The target is a protein from the Patescibacteria group that contains an S-adenosyl-L-methionine hydroxide adenosyltransferase C-terminal domain, and the sequence here may cover just one domain. Its site consists mostly of loops, with hydrophobic side chains set among acidic ones. The binder is a 118-residue nanobody.

Target sequence: MFVTIITDCRDSNETARQTTRASVLFPNANISLIGVGNFNEIEAAGNLIDTLDGATGGDGVIMVNAAPRHGSGKNYPNGTPFGYFKYANKTIVATIAGQTLSLAKKFGLIDELFVTDLPTVIDTFVKKGKFEADAQNRTVLTQFRSFEYMPFLAKWIHDGEEVPSEIMSLDDIPEAPKTVWWVDNFGNVKTTLLPAEIGFEAGKQIETKFGTFTCYDRLKDVPEGGHGMTIGSSGYQNKRFVEITVQGKSAAKEFNLSSGVELM

Starting nanobody: QVQLQESGGGLVQPGGSLRLSCAASGFILGLLSMSWVRQAPGEGREWVSSISPIEGKTYYADSVKGRFTIARDNVKNTLYLLMDSLKSDDTAVYYCARVYRKGKYDSWGQGTQVTVSS

Backbone model:
Amino acid sequence: MFVTIITDCRDSNETARQTTRASVLFPNANISLIGVGNFNEIEAAGNLIDTLDGATGGDGVIMVNAAPRHGSGKNYPNGTPFGYFKYANKTIVATIAGQTLSLAKKFGLIDELFVTDLPTVIDTFVKKGKFEADAQNRTVLTQFRSFEYMPFLAKWIHDGEEVPSEIMSLDDIPEAPKTVWWVDNFGNVKTTLLPAEIGFEAGKQIETKFGTFTCYDRLKDVPEGGHGMTIGSSGYQNKRFVEITVQGKSAAKEFNLSSGVELM
Amino acid sequence: QVQLQESGGGLVQPGGSLRLSCAASGFILGLLSMSWVRQAPGEGREWVSSISPIEGKTYYADSVKGRFTIARDNVKNTLYLLMDSLKSDDTAVYYCARVYRKGKYDSWGQGTQVTVSS
């Protein structure tokens, strides 16, 4: 099985703590960690989709931790709540508030979304003898929930334990923004746009806040030094993200594009 | 078992104020979208106000904007409706409701009567 951690807690100390905890809880798993930008919910959302694509036909756990920028998590004593859903033998645990699940919703991958209350879950598992009683108060008060809470929650859910939760309305998940969600190391720009929503067709021109981009069927069809939109490899099944590219150059630098910028 | 219990209704003069409470049990109120809905005599149910889960964004019908405030207390697991500048048109039974999806509710309280009369 696999375990993938998508987190904005990405310095070397924090990543080592998260992966070490996961290796103990999931001793036979291959563990990967994807660091996203600070509070970068849309980078987390897109990496969830690409992780599910890579995990097709597999069994595993995906843990997504990115706090919302708006401070909505500050309204909770224990920070932004965690929820979960299951998809095709995978357990996905994520921070609920904000945009972290907006692309999973856009792709239609969420049937039922469960939301948890950290103090209630921890108390339940202390009473079941599956969590240390002397760690209960520390876990309830922690600022490092992706280490102290989320991995245990993911293990309990994936093991089939009954976890106290509520079913959250999918209408309460924000709609995915029309933004950049990732810039790769070559400067290619991954957008949240799907071909159908922009009527993608070779030769069509798409208006954005950063200029007009011609659609091409293949990257090689973009003229040398030219720019355009192509359908990239990122996405899931028959839904692939539209990418902005400049042949031979960094599209991100050429158009000043970065994760989170609105395209339309 | 999900239970919702409204209280705080009564008779009040126009321009008066009331605070309605809705005690929730069997679920954690702050994790779900919650609404106040009212029904005047002989009328259908009218949406009054909602509060979103987690973020706690508030929404109001045009007829009550600026006069009513929805709030919740996650410690007490209680929803509130603070009603100011009450009008005779506000006379209704007020229900606390758990939102299943937009415009649909899966649990209701018994209601509390608000009567605005000179």

Every structure here, and every verdict on whether an edit helps or harms binding, is computed rather than measured. Residues are numbered sequentially along each chain, not by an antibody scheme.

In the starting model, the binder's CDR1 lays I28 against target D117, L31 against P81 and V115, and L32 against E166. In CDR2, P53 rests on target M168 and D172, while I54 nestles among Y76, P81, I96 and A97. In CDR3, R98 forms a salt bridge with target E166, and K102 makes a backbone hydrogen bond to D171. Each mutant is built from and compared with the best design so far, called the parent sequence.

Assuming the binder acquires K57I/Y100R, the complex is predicted to be more stable. In CDR3, Y100 only grazes target S169, whereas the arginine makes a backbone hydrogen bond to it. Position 57, in CDR2, has no lasting contact as either residue. The new bond may contribute, but the two edits are not tested apart. Both enter the parent sequence.

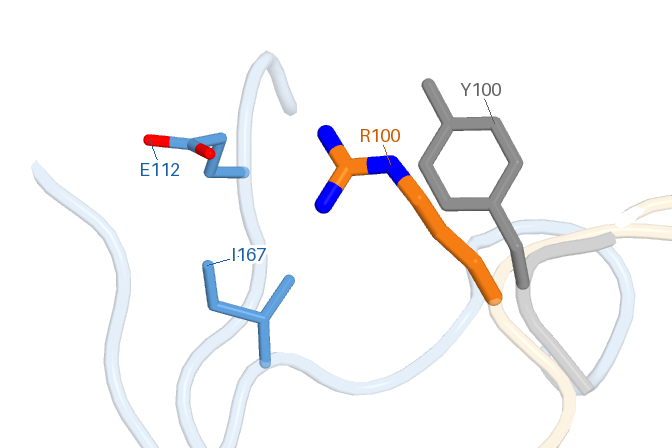
Y100R is shown with the old side chain in gray, the new one in orange, and target E112 and I167 in blue. Dashes in these pictures mark polar contacts in a single prediction; the discussion ignores those that don't recur across predictions.

With L32V, predicted affinity improves over the parent sequence. Both side chains lie against target E166, but with valine, binder L31 also reaches E166 and binder I28 gains a backbone hydrogen bond to it. The shorter side chain probably lets the rest of CDR1 settle closer. This edit is carried forward.

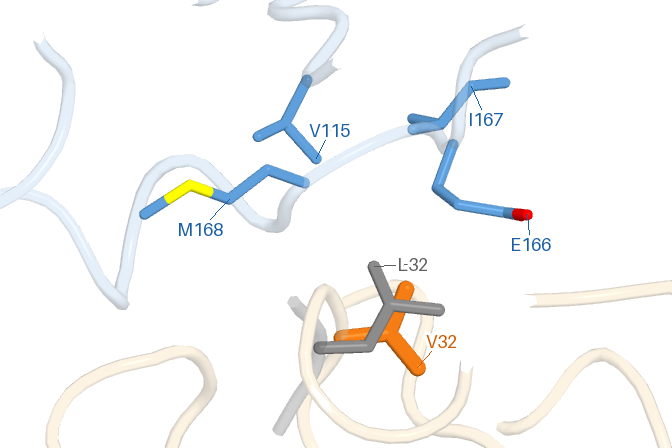
L32V is shown with target V115, E166, I167 and M168.

For binding to the target, P53A/R100Y/K104V is computed to be beneficial. Binder A53 keeps proline's contacts with target M168 and D172 and adds a backbone hydrogen bond to D172, plausibly because alanine has the amide hydrogen that proline lacks. Binder R100, which by now rests on target I167, gives way to a tyrosine that touches both I167 and E112 and hydrogen-bonds to E112. The starting tyrosine made none of these contacts, so context matters. Position 104, in CDR3, has no steady partner before or after. Elsewhere, target Y76 regains a backbone hydrogen bond with binder I54 and loses a contact with binder L31. The credit cannot be divided, and all three edits join the parent sequence.

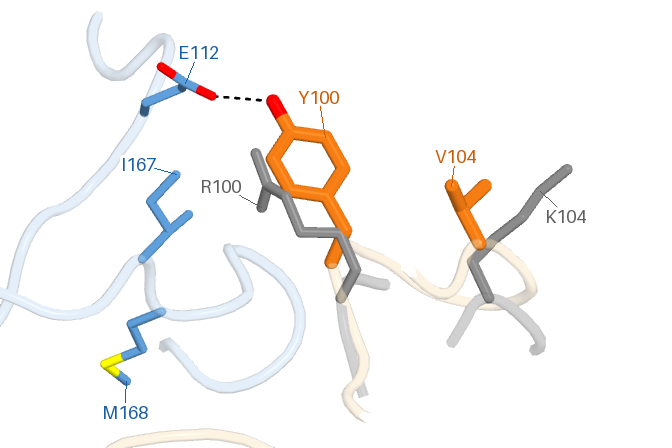
R100Y and K104V are shown with target E112, I167 and M168.

With I28L/S33T/I54V, the modelled binder appears to hold the target much less tightly. In CDR1, L28 preserves the contacts of isoleucine, and T33 turns a faint touch on target D172 into a hydrogen bond. However, the smaller V54 no longer reaches target M168. Binder L31, A53 and Y100 also lose their packing against target D117, D172 and E112, respectively. A new hydrogen bond seems unable to repay such widespread loosening, and the mutant is dropped.

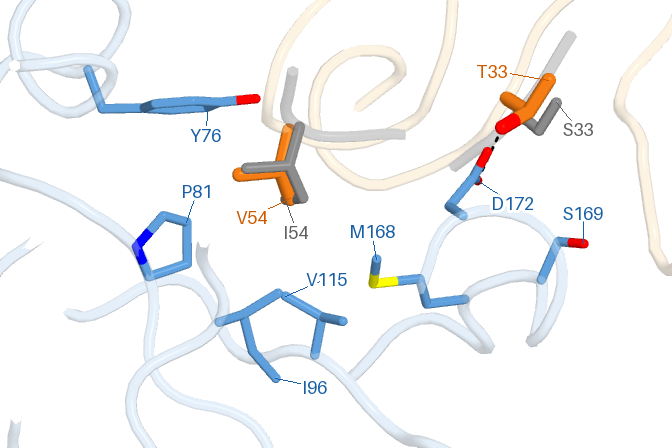
I54V and S33T are shown with target residues including Y76, P81, M168 and D172.

As long as V32L is included, the binder is expected to fall far behind the parent sequence. Leucine still meets target E166, but binder I28 loses its backbone bond there, and binder L31 comes away from D117 and E166. This reversal supports the idea that position 32 acts by seating its neighbours. Valine stays.

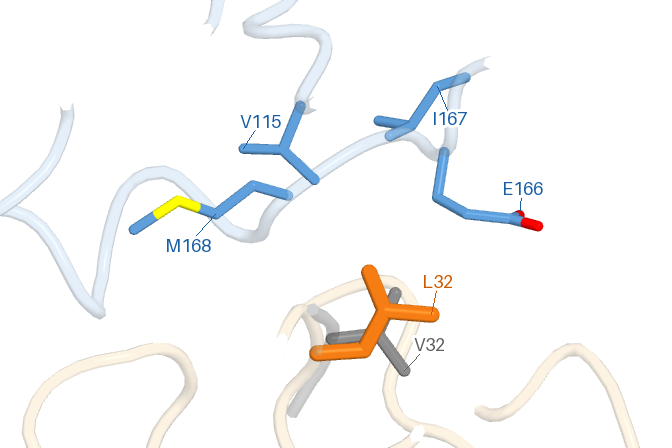
V32L is shown beside target V115, E166, I167 and M168.

If the binder takes on I54F, the predicted complex is much less stable. The ring adds contacts with target I96 and V115 but gives up the backbone hydrogen bond to Y76. Binder A53 stops packing against target M168 and D172, and binder E55 loses its bond to the backbone of target G98 while settling against S72. The bulkier residue probably displaces CDR2, so richer contacts at one position come at a cost to the loop. The edit is not kept.

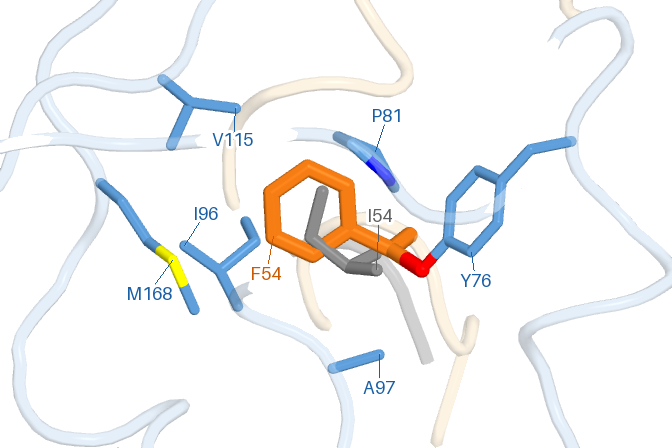
I54F is shown among target Y76, P81, I96, A97, V115 and M168.

For L31K/Y100N, computed affinity drops sharply from that of the parent sequence, which is retained. The mutant has no reliable placement on the target, so only the old contacts offer clues. Lysine would bring a charge to where binder L31 covers the nonpolar target residues P81 and V115. Asparagine may be too short to span target E112 and I167 as tyrosine does. Either edit could be responsible.

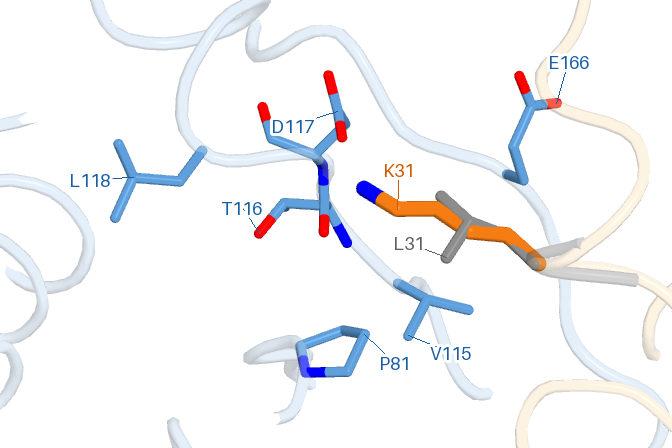
L31K is laid onto the pose of the parent sequence, with target residues including P81, V115, D117 and E166.

V32A/I54L is predicted to be strongly detrimental to binding, and it is set aside. Its binding geometry is also uncertain. Alanine offers less surface than valine to target E166, while leucine moves the branch point of the side chain that fits against target Y76, P81 and M168. Staying hydrophobic is apparently not enough for at least one of these positions.

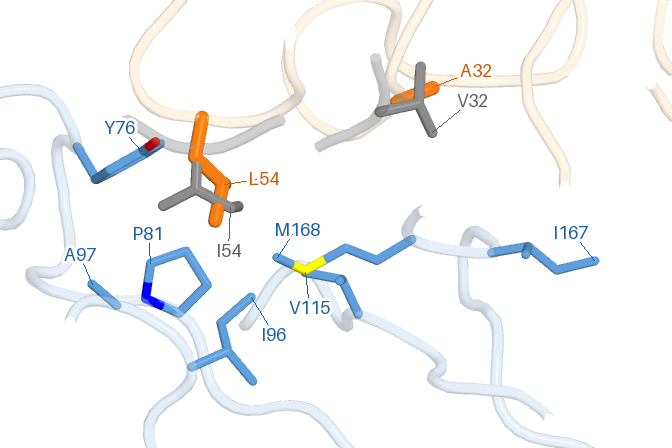
I54L and V32A are shown with target residues including Y76, P81, I167 and M168.

With L31V/S33A/V99S, the binder appears in the calculations to bind far more weakly, and no dependable pose emerges. In the parent sequence, S33 only brushes target D172, and V99 in CDR3 only brushes S169, whereas L31 spans target P81, V115, D117 and E166. Shortening that leucine is a plausible cause, although the other edits could alter loop shape. None is carried forward.

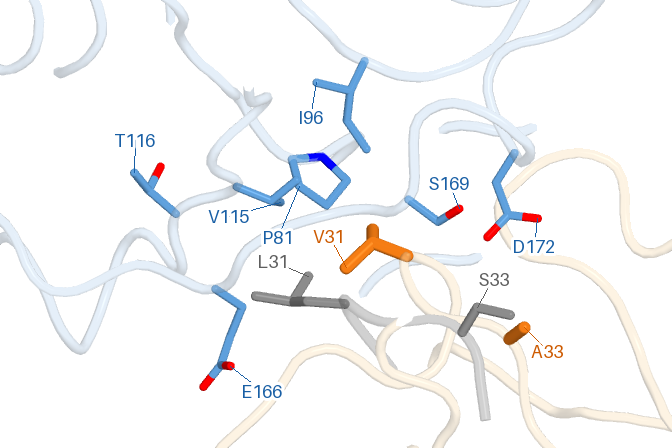
L31V and S33A are shown with target residues including P81, V115, E166 and D172.

A binder carrying R101P is expected to underperform the parent sequence by a wide margin. Binder R101 makes only glancing contact with target S169 and D171, and the mutant cannot be placed with confidence, so contacts do not explain the loss. Proline restricts the backbone and may distort CDR3 between Y100 and K102, both of which engage the target. Arginine remains.

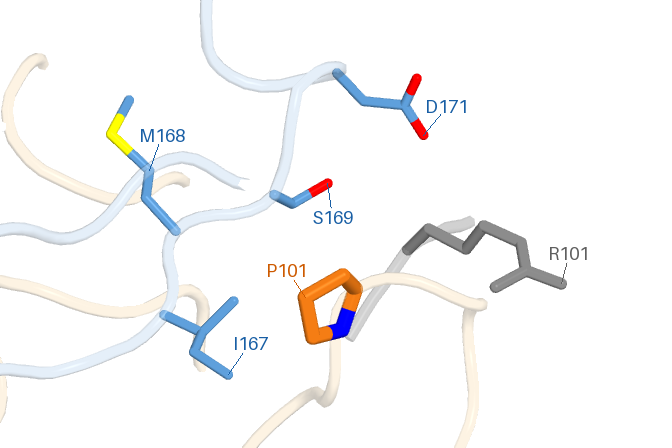
R101P is shown near target I167, M168, S169 and D171.

Once the binder acquires Y100F, the complex is computed to be far less stable. Removing the hydroxyl ends the hydrogen bond to target E112. The ring also leaves E112 and I167, merely skimming S169. This single edit suggests that the hydroxyl holds the ring where it can pack, and tyrosine is kept.

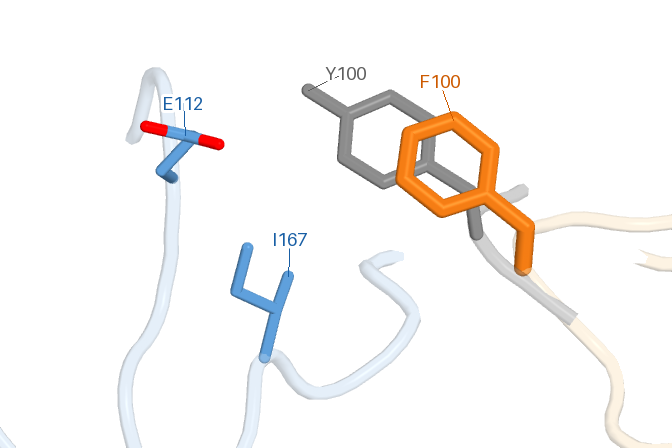
Y100F is shown with target E112 and I167.

Predicted affinity for I28T/V32I is greatly diminished versus the parent sequence. The smaller, polar T28 scarcely reaches target D117 and lacks the backbone bond to E166. Binder I32 still touches target E166, but L31 no longer does, and binder Y100 loses its hold on target E112. New contacts appear between binder E55 and target A97, and between binder framework residue N74 and the backbone of target N75. The nanobody may have shifted on the site, and neither edit is adopted.

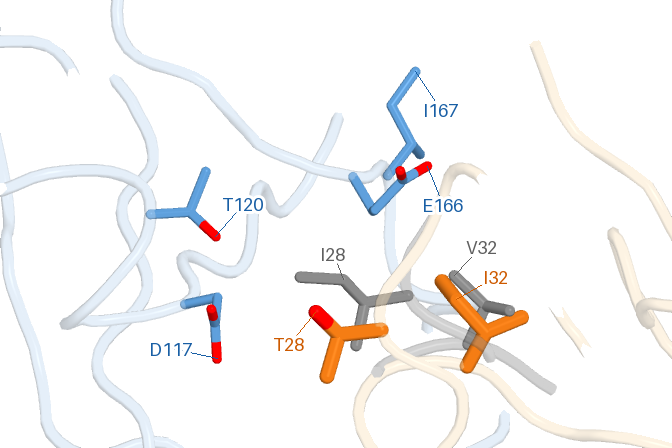
I28T and V32I are shown with target D117, T120, E166 and I167.

For modelled binding, Y100R/V104N is detrimental. Binder R100 keeps the contact with target I167 and replaces tyrosine's hydrogen bond and packing at E112 with a salt bridge. Binder position 104 still has no steady partner. Charge pairing may not make up for the ring's fit, though an indirect effect of V104N cannot be excluded. The parent sequence stands.

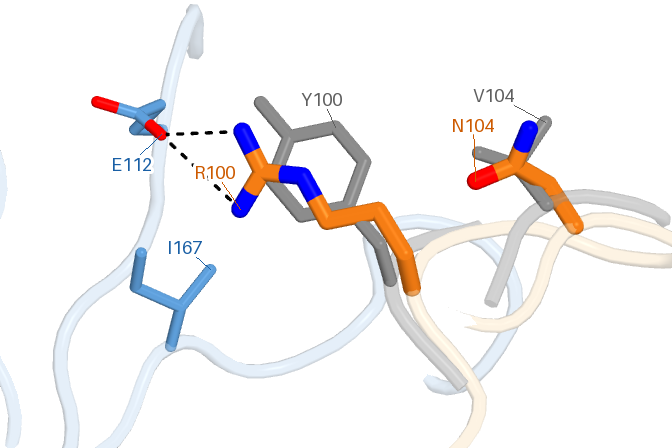
Y100R and V104N are shown with target E112 and I167.

With L31W/I54E, the binder is predicted to bind much less tightly, and its position on the target is unresolved. Both original side chains rest on the largely hydrophobic patch around target P81. Tryptophan may overcrowd it, and glutamate would put a negative charge against nonpolar surface in an already acidic site. The pair is discarded.

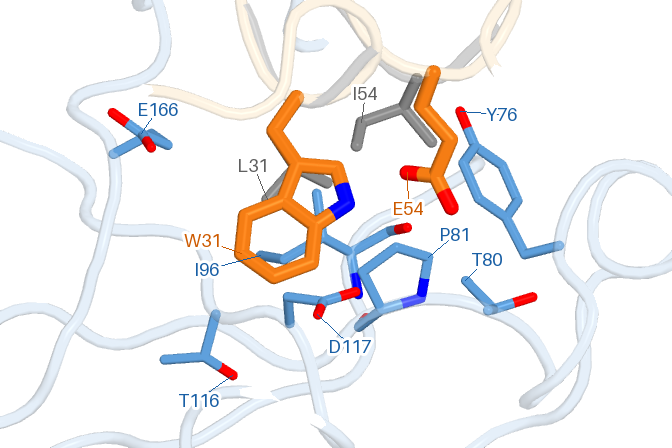
I54E and L31W are laid onto the pose of the parent sequence, with target residues including Y76, P81, D117 and E166.

As long as V32I is present, the binder is expected to trail the parent sequence badly. Isoleucine maintains contact with target E166, yet binder I28 loses its backbone bond there, L31 loses its packing there, and Y100 no longer lies against target E112. Like leucine, isoleucine is one carbon larger than valine, which seems enough to unseat CDR1. The edit is rejected.

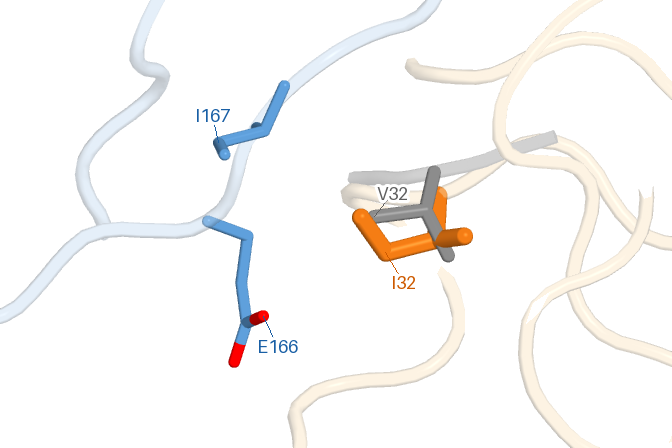
V32I is shown beside target E166 and I167.

The best design overall is the starting nanobody with L32V/P53A/K57I/K104V, position 100 having returned to tyrosine. It is predicted to bind far better than the start, with moderate confidence in the modelled interface.

Final sequence: QVQLQESGGGLVQPGGSLRLSCAASGFILGLVSMSWVRQAPGEGREWVSSISAIEGITYYADSVKGRFTIARDNVKNTLYLLMDSLKSDDTAVYYCARVYRKGVYDSWGQGTQVTVSS

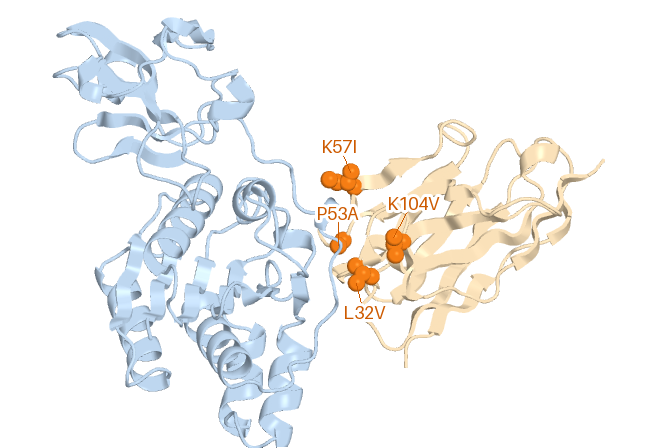
The whole final complex is shown with the target in pale blue, the binder in pale orange, and side chains that differ from the start as orange spheres.

For this target, the predictions favor closely fitted aliphatic side chains in CDR1 and CDR2. In CDR1, that means I28 against target D117, L31 across P81 and V115, and a compact V32 that appears to let both reach E166. In CDR2, the favored design has a small A53 with a backbone bond to target D172, I54 against Y76, P81 and M168, and E55 hydrogen-bonded to S72 and G98. CDR3 supplies polar partners for the target's acids: R98 for E166, the backbone of K102 for D171, and the hydroxyl of Y100 for E112. Binder I57 and V104 make no steady contact, and their individual value is unknown.

The predictions disfavor leucine or isoleucine at binder position 32, phenylalanine at 54 or 100, and proline at 101. Every other replacement tried at 28, 31 or 54 also fares poorly, though always alongside further edits. Above all, they favor side chains that preserve their neighbours' contacts over those that gain a contact at the expense of the surrounding loop.